The target is a TusA family sulfurtransferase from Bacillota. Its binding site spans a helical face and the neighbouring edge of a β-sheet, and the binder is a nanobody of 126 residues.

Target sequence: MIKINCFGDICPVPILKINKELPKLRSGETLEVVCDHGCVVESIRDKYQHCDVTIEEVMNGVWEIHIIKN

Starting nanobody: QVQLVESGGGLVQAGDSLRLSCAASGRSASDADVAWFRQAPGKEREFVAAIDWLGQIRYYADSVRGRFTISKDNAKNTVNLRMNSLKSEDTAIYYCAAVVGAHWELLKREPIYSYWGQGTQVTVSS

Modelled complex:
Amino acid sequence: MIKINCFGDICPVPILKINKELPKLRSGETLEVVCDHGCVVESIRDKYQHCDVTIEEVMNGVWEIHIIKN
Amino acid sequence: QVQLVESGGGLVQAGDSLRLSCAASGRSASDADVAWFRQAPGKEREFVAAIDWLGQIRYYADSVRGRFTISKDNAKNTVNLRMNSLKSEDTAIYYCAAVVGAHWELLKREPIYSYWGQGTQVTVSS
């Protein structure tokens, strides 16, 4: 599991961070992203449709996102 | 156009687990976002947990986070609430509620929900 801290990041910064780390994962491994902007959630849902993505609001306005590499 | 039936309530002891189910039917059931609310005697109804129609986005009230898990079985149009480490404070009537076409950021807001089940009682004794 690789963890990415995206607090304070707005698009496209989180997508750039994900694209840098995602190739380092093996199939079935998880990338965890923590962010505090809803635009990041929408961007991840849009750009990683080919992955299994789960999203939880872990506190008000803060999301924990898990992207499972295919 | 969504009908909801809750099941799985009962009397349990503190520390026990319980699983509630919300079976959705009707024309729009597969497209519905679902939330659980609860109302204890003498208190206002409060948000517990929500899941979007794809089963992708989840919300929890702070009082239940880490103890309760919401999930969706898309094949059966059933939303489940697994409640672990139950406390006497969890005693309430639990309602499932549904909405179609809401923005995903609004799922904690009670007024958006158009369809409601009749509720199931959960009682946690010490």

All structures and outcomes here are computed predictions, and none comes from an experiment. Residues are numbered sequentially along each chain, without an antibody numbering scheme.

At the start, the binder's CDR2 loop pairs its backbone with target I55 and E57, on the sheet's edge. Binder D52, framework R65 and K108 form salt bridges with target R45, E56 and E57, respectively. In CDR3, binder W104 rests against target G38, V41, E42 and W63. Each mutant is built from the running best and compared with it.

How does swapping W to V at position 104 affect the modelled bound state? It is greatly destabilised, and the starting design stays. The tryptophan covers the helical face and hydrogen-bonds to target E42, whereas the valine mutant has no reliable pose. The large ring seems to be an anchor in this design.

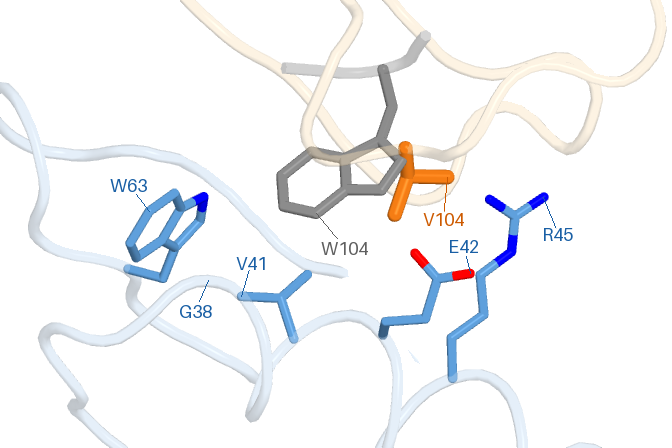
W to V at position 104 beside target G38, V41, E42, R45 and W63, with the old side chain gray, the new one orange and the target's residues blue. Here and below, any dashes link polar atoms that lie close in one sampled model; only those that persist from model to model count as bonds in the text.

With I to L at position 57, in CDR2, is the mutant predicted to bind less or more avidly? More avidly, and it becomes the running best. Leucine keeps the contact with target I55 but leaves R45. Nearby, binder L54 reaches target Q49, and binder Q56 trades its hydrogen bond with R45 for bonds to the backbone of target Q49 and C51. The gain may come from this resettling of the loop.

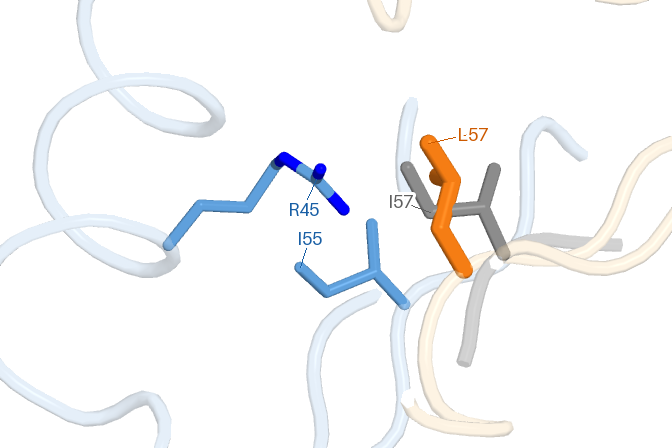
I to L at position 57, with target R45 and I55.

On this new background, will W to V at position 104 let the binder engage the target more strongly? No, far less strongly by prediction, so the swap is dropped. The tryptophan here touches target R45 as well as its earlier partners and still bonds to E42. Without it, the pose is again uncertain.

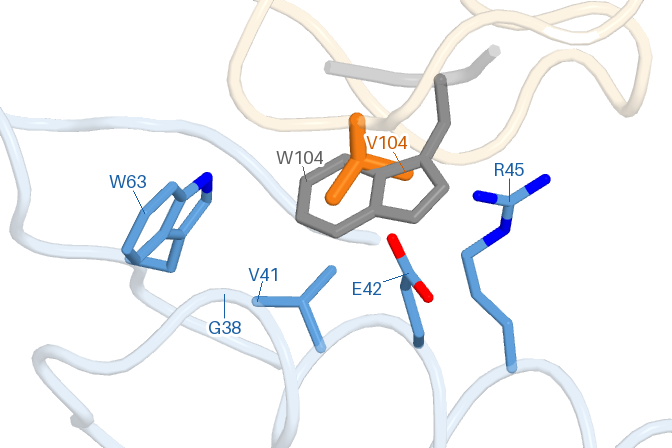
W to V at position 104, with target G38, V41, E42, R45 and W63.

Taken together, are W to F at position 53, Q to I at position 56 and R to Y at position 58 neutral for predicted binding? No, they are beneficial, and all are kept. Binder F53, like the tryptophan, only grazes target R45. Binder I56 gives up the glutamine's bonds to target Q49 and C51 and its contact with V53, and lies against R45. Binder Y58 adds contact with target T54 and E56, and the backbone pairing survives. More nonpolar cover along the strand plausibly helps, though no single swap can be credited.

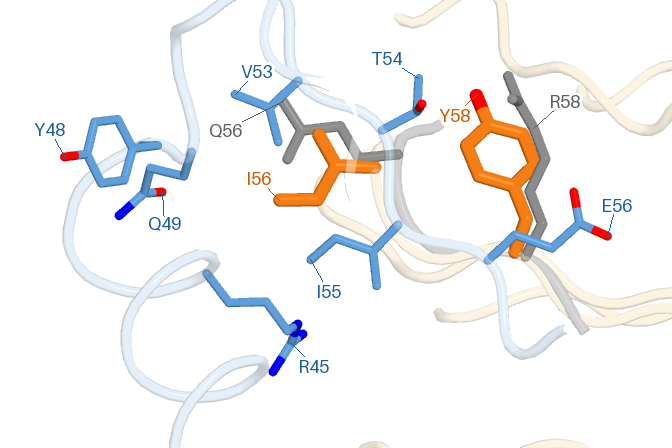
Q to I at position 56 and R to Y at position 58, near target R45, T54, I55 and E56.

With those CDR2 swaps in place, what does W to V at position 104 do to the modelled bound state? It stabilises it, and the valine is carried forward. In the running best, the tryptophan has already lost its bond to target E42. Valine gives up target R45 and W63, but fits against G38, V41 and E42 and bonds to E42 through its backbone. Binder L57 gains target V41 and binder Y59 bonds to target W63, while binder Y58 leaves T54. The remodelled CDR2 appears to make the large anchor unnecessary.

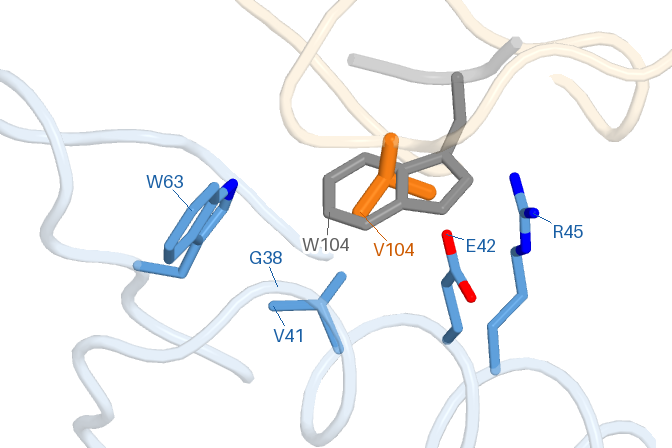
W to V at position 104, with target G38, V41, E42, R45 and W63.

Does a mutant with L to K at position 54, L to I at position 57 and S to D at position 114 bind less or more avidly in the model? More avidly, making it the running best. Binder K54 lies against target R45 as the leucine did, and I57 adds R45 to its contacts with target V41 and I55. Binder F53 also settles onto R45, while Y59 loses its bond to target W63. Position 114, in CDR3, has no lasting contact either way. Closer packing around the arginine may explain the gain, but the swaps cannot be separated.

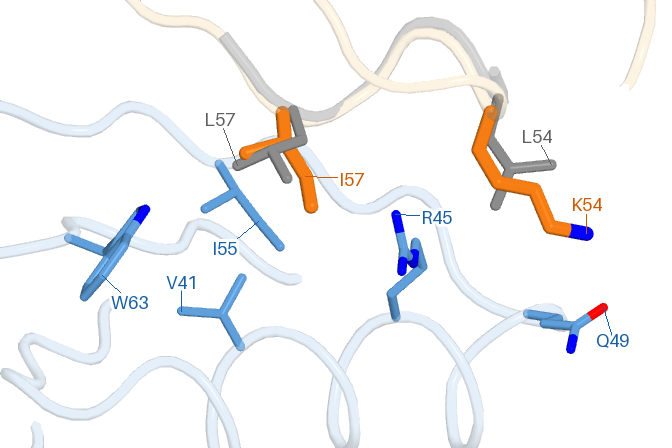
L to I at position 57 and L to K at position 54, near target V41, R45, Q49 and I55.

Will F to H at position 53, I to L at position 56 and Y to I at position 59 make the binder engage more strongly? No, it is expected to engage much less strongly, and none is kept. Binder H53 hardly reaches target R45, and L56 keeps its backbone pairing but loses target R45 and V53. Target W63 gains binder I57 and I59 but loses binder E105, and the salt bridge from binder R65 to target E56 disappears. Uncovering R45 and losing that bridge could both contribute.

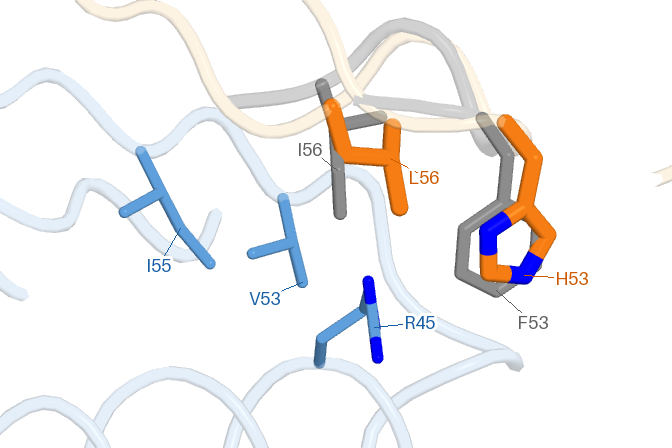
I to L at position 56 and F to H at position 53, with target R45, V53 and I55.

Is the combination of I to W at position 56, Y to R at position 58 and V to W at position 104 neutral? No, it is predicted to be very detrimental and is set aside. Binder W56 adds target Q49, and W104 regains target R45 and W63. However, binder R58 lacks the tyrosine's packing against target E56, binder K54 leaves R45, and binder E105 leaves W63. The bulky rings may disturb their neighbours, though the blame cannot be divided from this mutant.

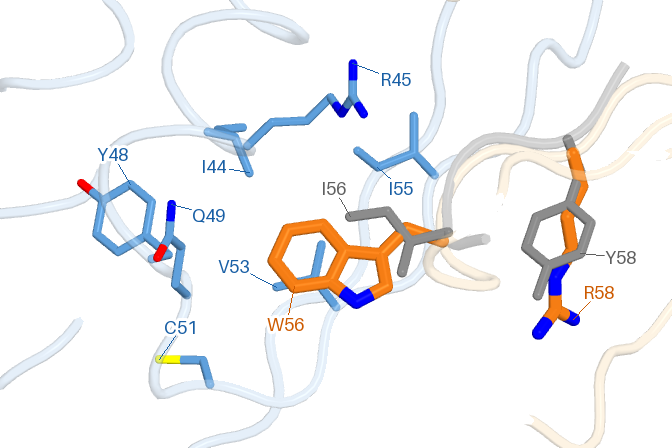
I to W at position 56 and Y to R at position 58, near target R45, Y48, Q49, V53 and I55.

How would you characterise the impact of I to W at position 56, alone, on the bound state? The prediction is a large destabilisation, so isoleucine stays. Tryptophan retains target R45, V53 and the backbone pairing with I55, and adds Q49, while binder Y59 bonds to target W63. These contacts do not explain the loss, although the ring may fit poorly between helix and strand. This swap could by itself account for the previous result.

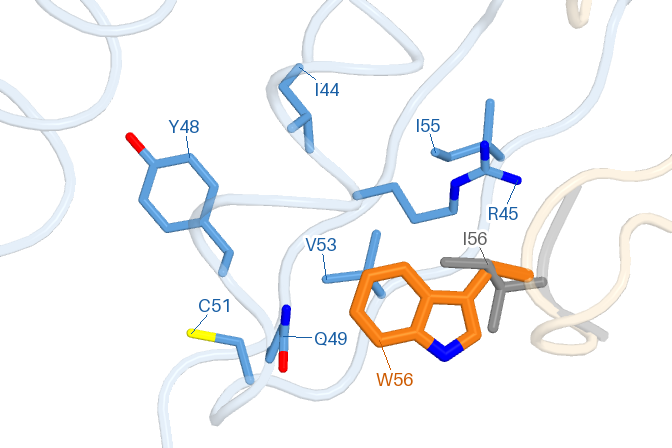
I to W at position 56, near target R45, Y48, Q49, V53 and I55.

With F to D at position 53, I to M at position 56 and K to R at position 108, is binding expected to be less or more avid? Far less avid, leaving the running best unchanged. Binder D53 replaces packing against target R45 with a salt bridge, M56 adds target Q49, and R108 keeps the lysine's links to target E57 and N60. The contacts offer no clear cause, but an extra charge pair need not repay the cost of stripping water from it.

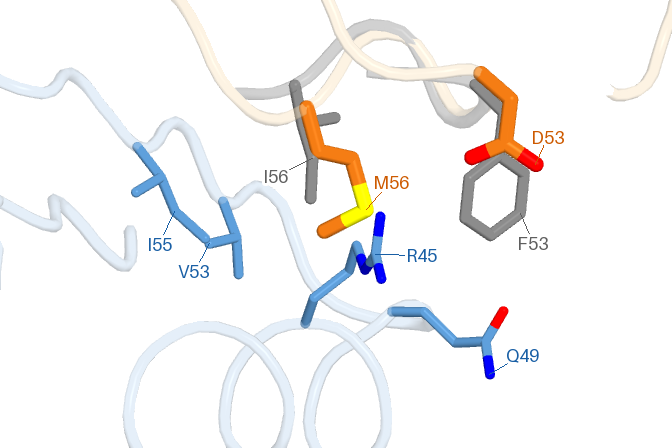
I to M at position 56 and F to D at position 53, with target R45, Q49, V53 and I55.

Will Y to P at position 59 let the binder engage the target more strongly? No, the computed engagement is far weaker, and tyrosine is retained. Its ring rests on target E57, while the proline mutant cannot be placed with confidence. Proline removes that ring and a backbone NH, and may distort the strand that pairs with the target.

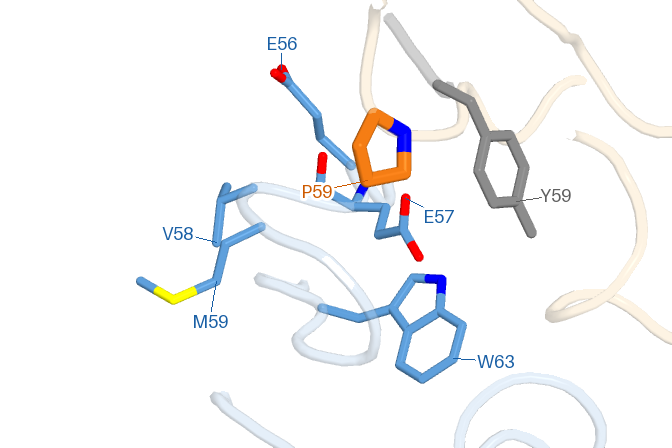
Y to P at position 59, laid onto the earlier design's pose near target E56, E57, V58 and W63.

Are I to V at position 57, Y to H at position 58 and K to V at position 108 jointly neutral? No, they are predicted to be highly detrimental and are discarded. With no dependable pose, the new contacts are unknown. The swaps shrink side chains that touch target V41, R45, I55 and E56, and remove the charge paired with target E57. Any of these losses could matter.

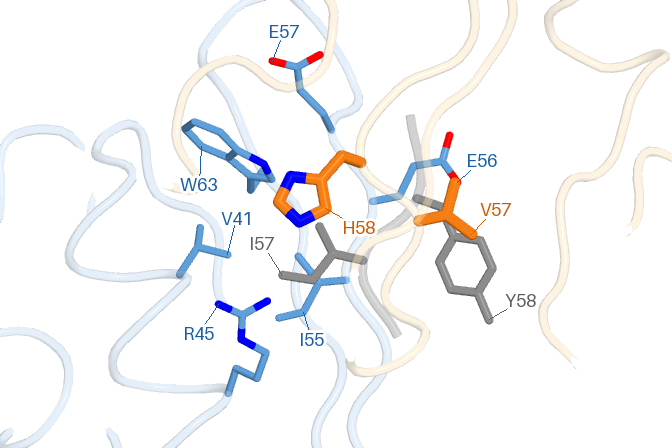
I to V at position 57 and Y to H at position 58, laid onto the earlier design's pose near target V41, R45, I55 and E56.

What is the impact of Y to F at position 59 on the modelled bound state? It is strongly destabilised, so tyrosine stays. Both rings lie against target E57, which leaves the drop unexplained. The missing hydroxyl may matter, since binder Y59 bonds to target W63 in some related designs, though not in the running best.

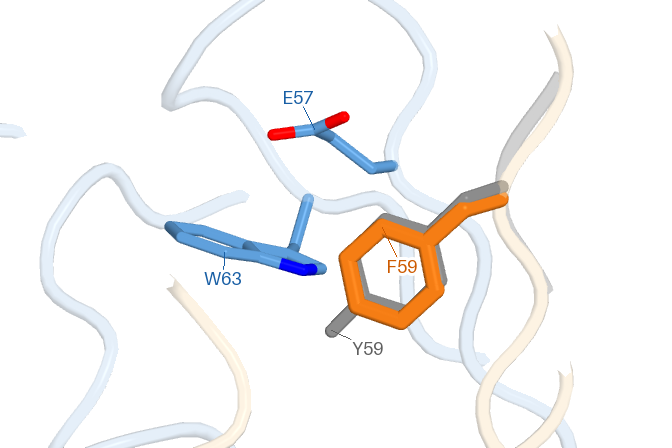
Y to F at position 59, with target E57 and W63.

Does a mutant with D to E at position 52, I to L at position 57 and H to M at position 103 bind less or more avidly? Much less avidly, the model suggests, and it is dropped. Binder E52 keeps the salt bridge to target R45, but L57 and F53 lose their packing there. In CDR3, M103 lacks the histidine's hydrogen bond to target E42. New contacts, including a salt bridge from binder K54 to target D46, apparently do not compensate.

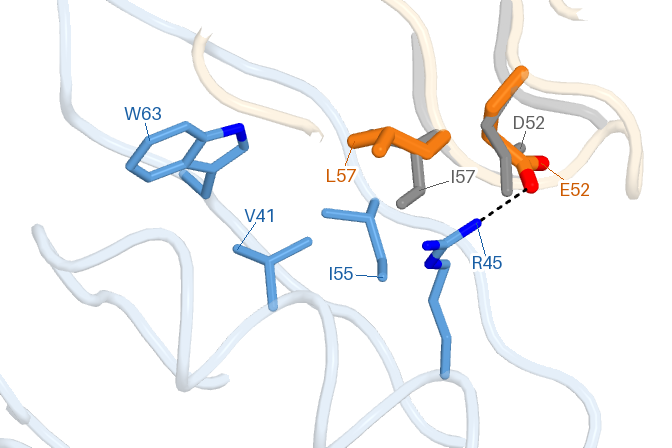
I to L at position 57 and D to E at position 52, with target V41, R45, I55 and W63.

Will F to N at position 53 let the binder engage more strongly? No, less strongly by prediction, and phenylalanine remains. The ring lies against target R45, which asparagine only brushes. An aromatic face probably suits the arginine's long chain and flat charged end better than a small polar group does.

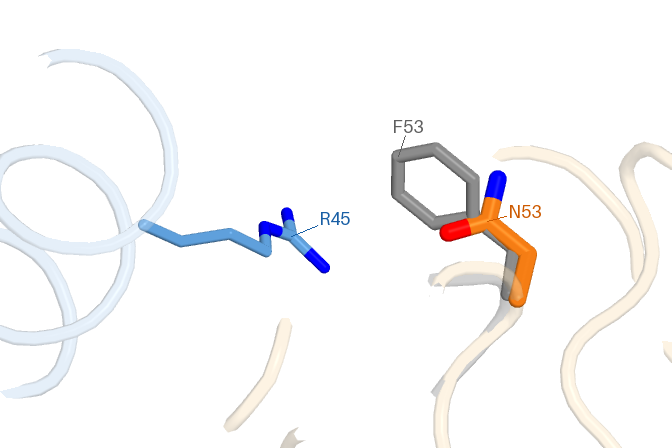
F to N at position 53, with target R45.

Is D to T at position 52 neutral for predicted binding? No, it is severely detrimental and is not kept. Aspartate forms a salt bridge with target R45, and the uncharged threonine leaves the mutant without a trustworthy pose. That charge pair likely helps locate CDR2.

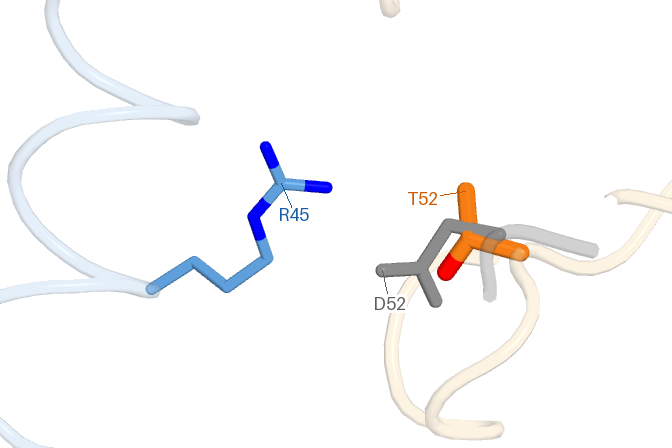
D to T at position 52, with target R45.

How does H to Q at position 103 affect the computed bound state? It is essentially unaltered, and the running best stands. Histidine hydrogen-bonds to target E42, while glutamine makes only glancing contact, so this bond seems to contribute little.

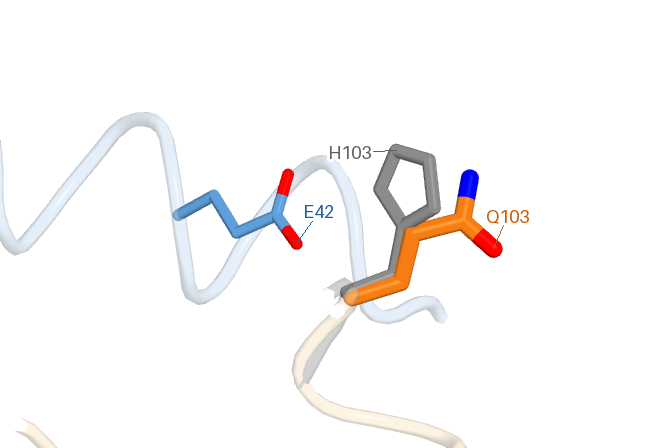
H to Q at position 103, with target E42.

With Y to K at position 58, is the mutant expected to bind less or more avidly? Less avidly, so tyrosine is kept. Lysine preserves the backbone pairing with target I55 and E57 but loses the packing against E56, and forms no salt bridge there. Binder K54 gains target D46 and binder I56 gains target I55, without making up the difference. A ring seems more useful here than a positive charge.

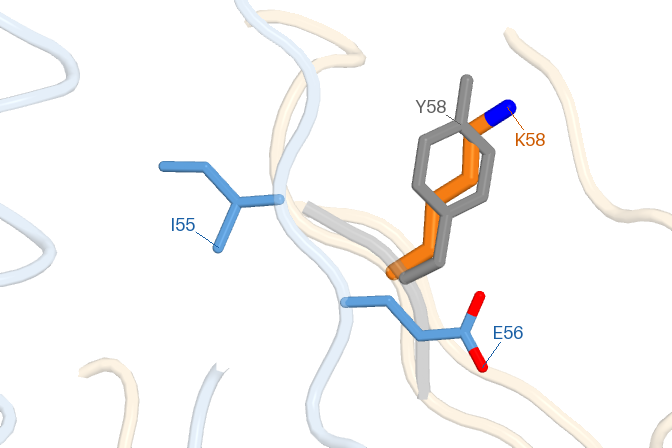
Y to K at position 58, with target I55 and E56.

The overall best carries F53, K54, I56, Y58, V104 and D114, with I57 restored. It has a confidently modelled interface and is predicted to bind far better than the starting nanobody.

Final sequence: QVQLVESGGGLVQAGDSLRLSCAASGRSASDADVAWFRQAPGKEREFVAAIDFKGIIYYYADSVRGRFTISKDNAKNTVNLRMNSLKSEDTAIYYCAAVVGAHVELLKREPIYDYWGQGTQVTVSS

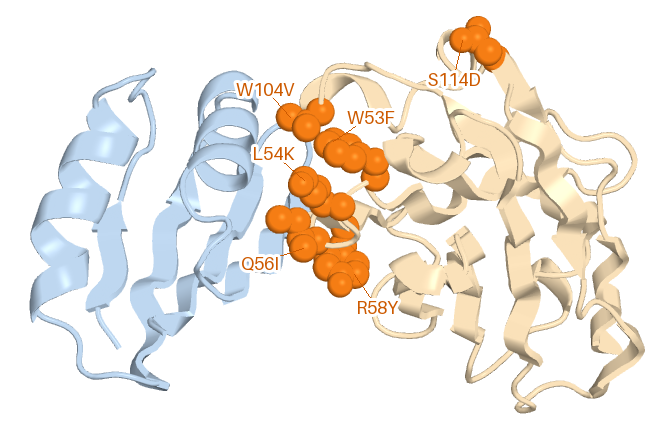
The whole final complex, with the target pale blue, the binder pale orange and side chains that differ from the start as orange spheres.

For this target, the predictions favor a binder whose positions 56 and 58 pair through the backbone with target I55 and E57. Around target R45, they favor an acid at binder position 52, an aromatic ring at 53 and compact, branched isoleucines at 56 and 57, although leucine at 57 helps on the starting background. Along the strand, they favor tyrosines at binder positions 58 and 59. Binder R65 and K108 supply positive partners for target E56 and E57, though neither is tested alone. Against target G38, V41 and E42, the choice at binder position 104 depends on context: tryptophan before CDR2 is remodelled, valine afterwards. Position 103 tolerates glutamine.

The predictions argue against threonine at binder position 52, asparagine at 53, tryptophan at 56, lysine at 58, and proline or even phenylalanine at 59. They favor a close fit around R45 and the strand edge over simply adding bulk or charge.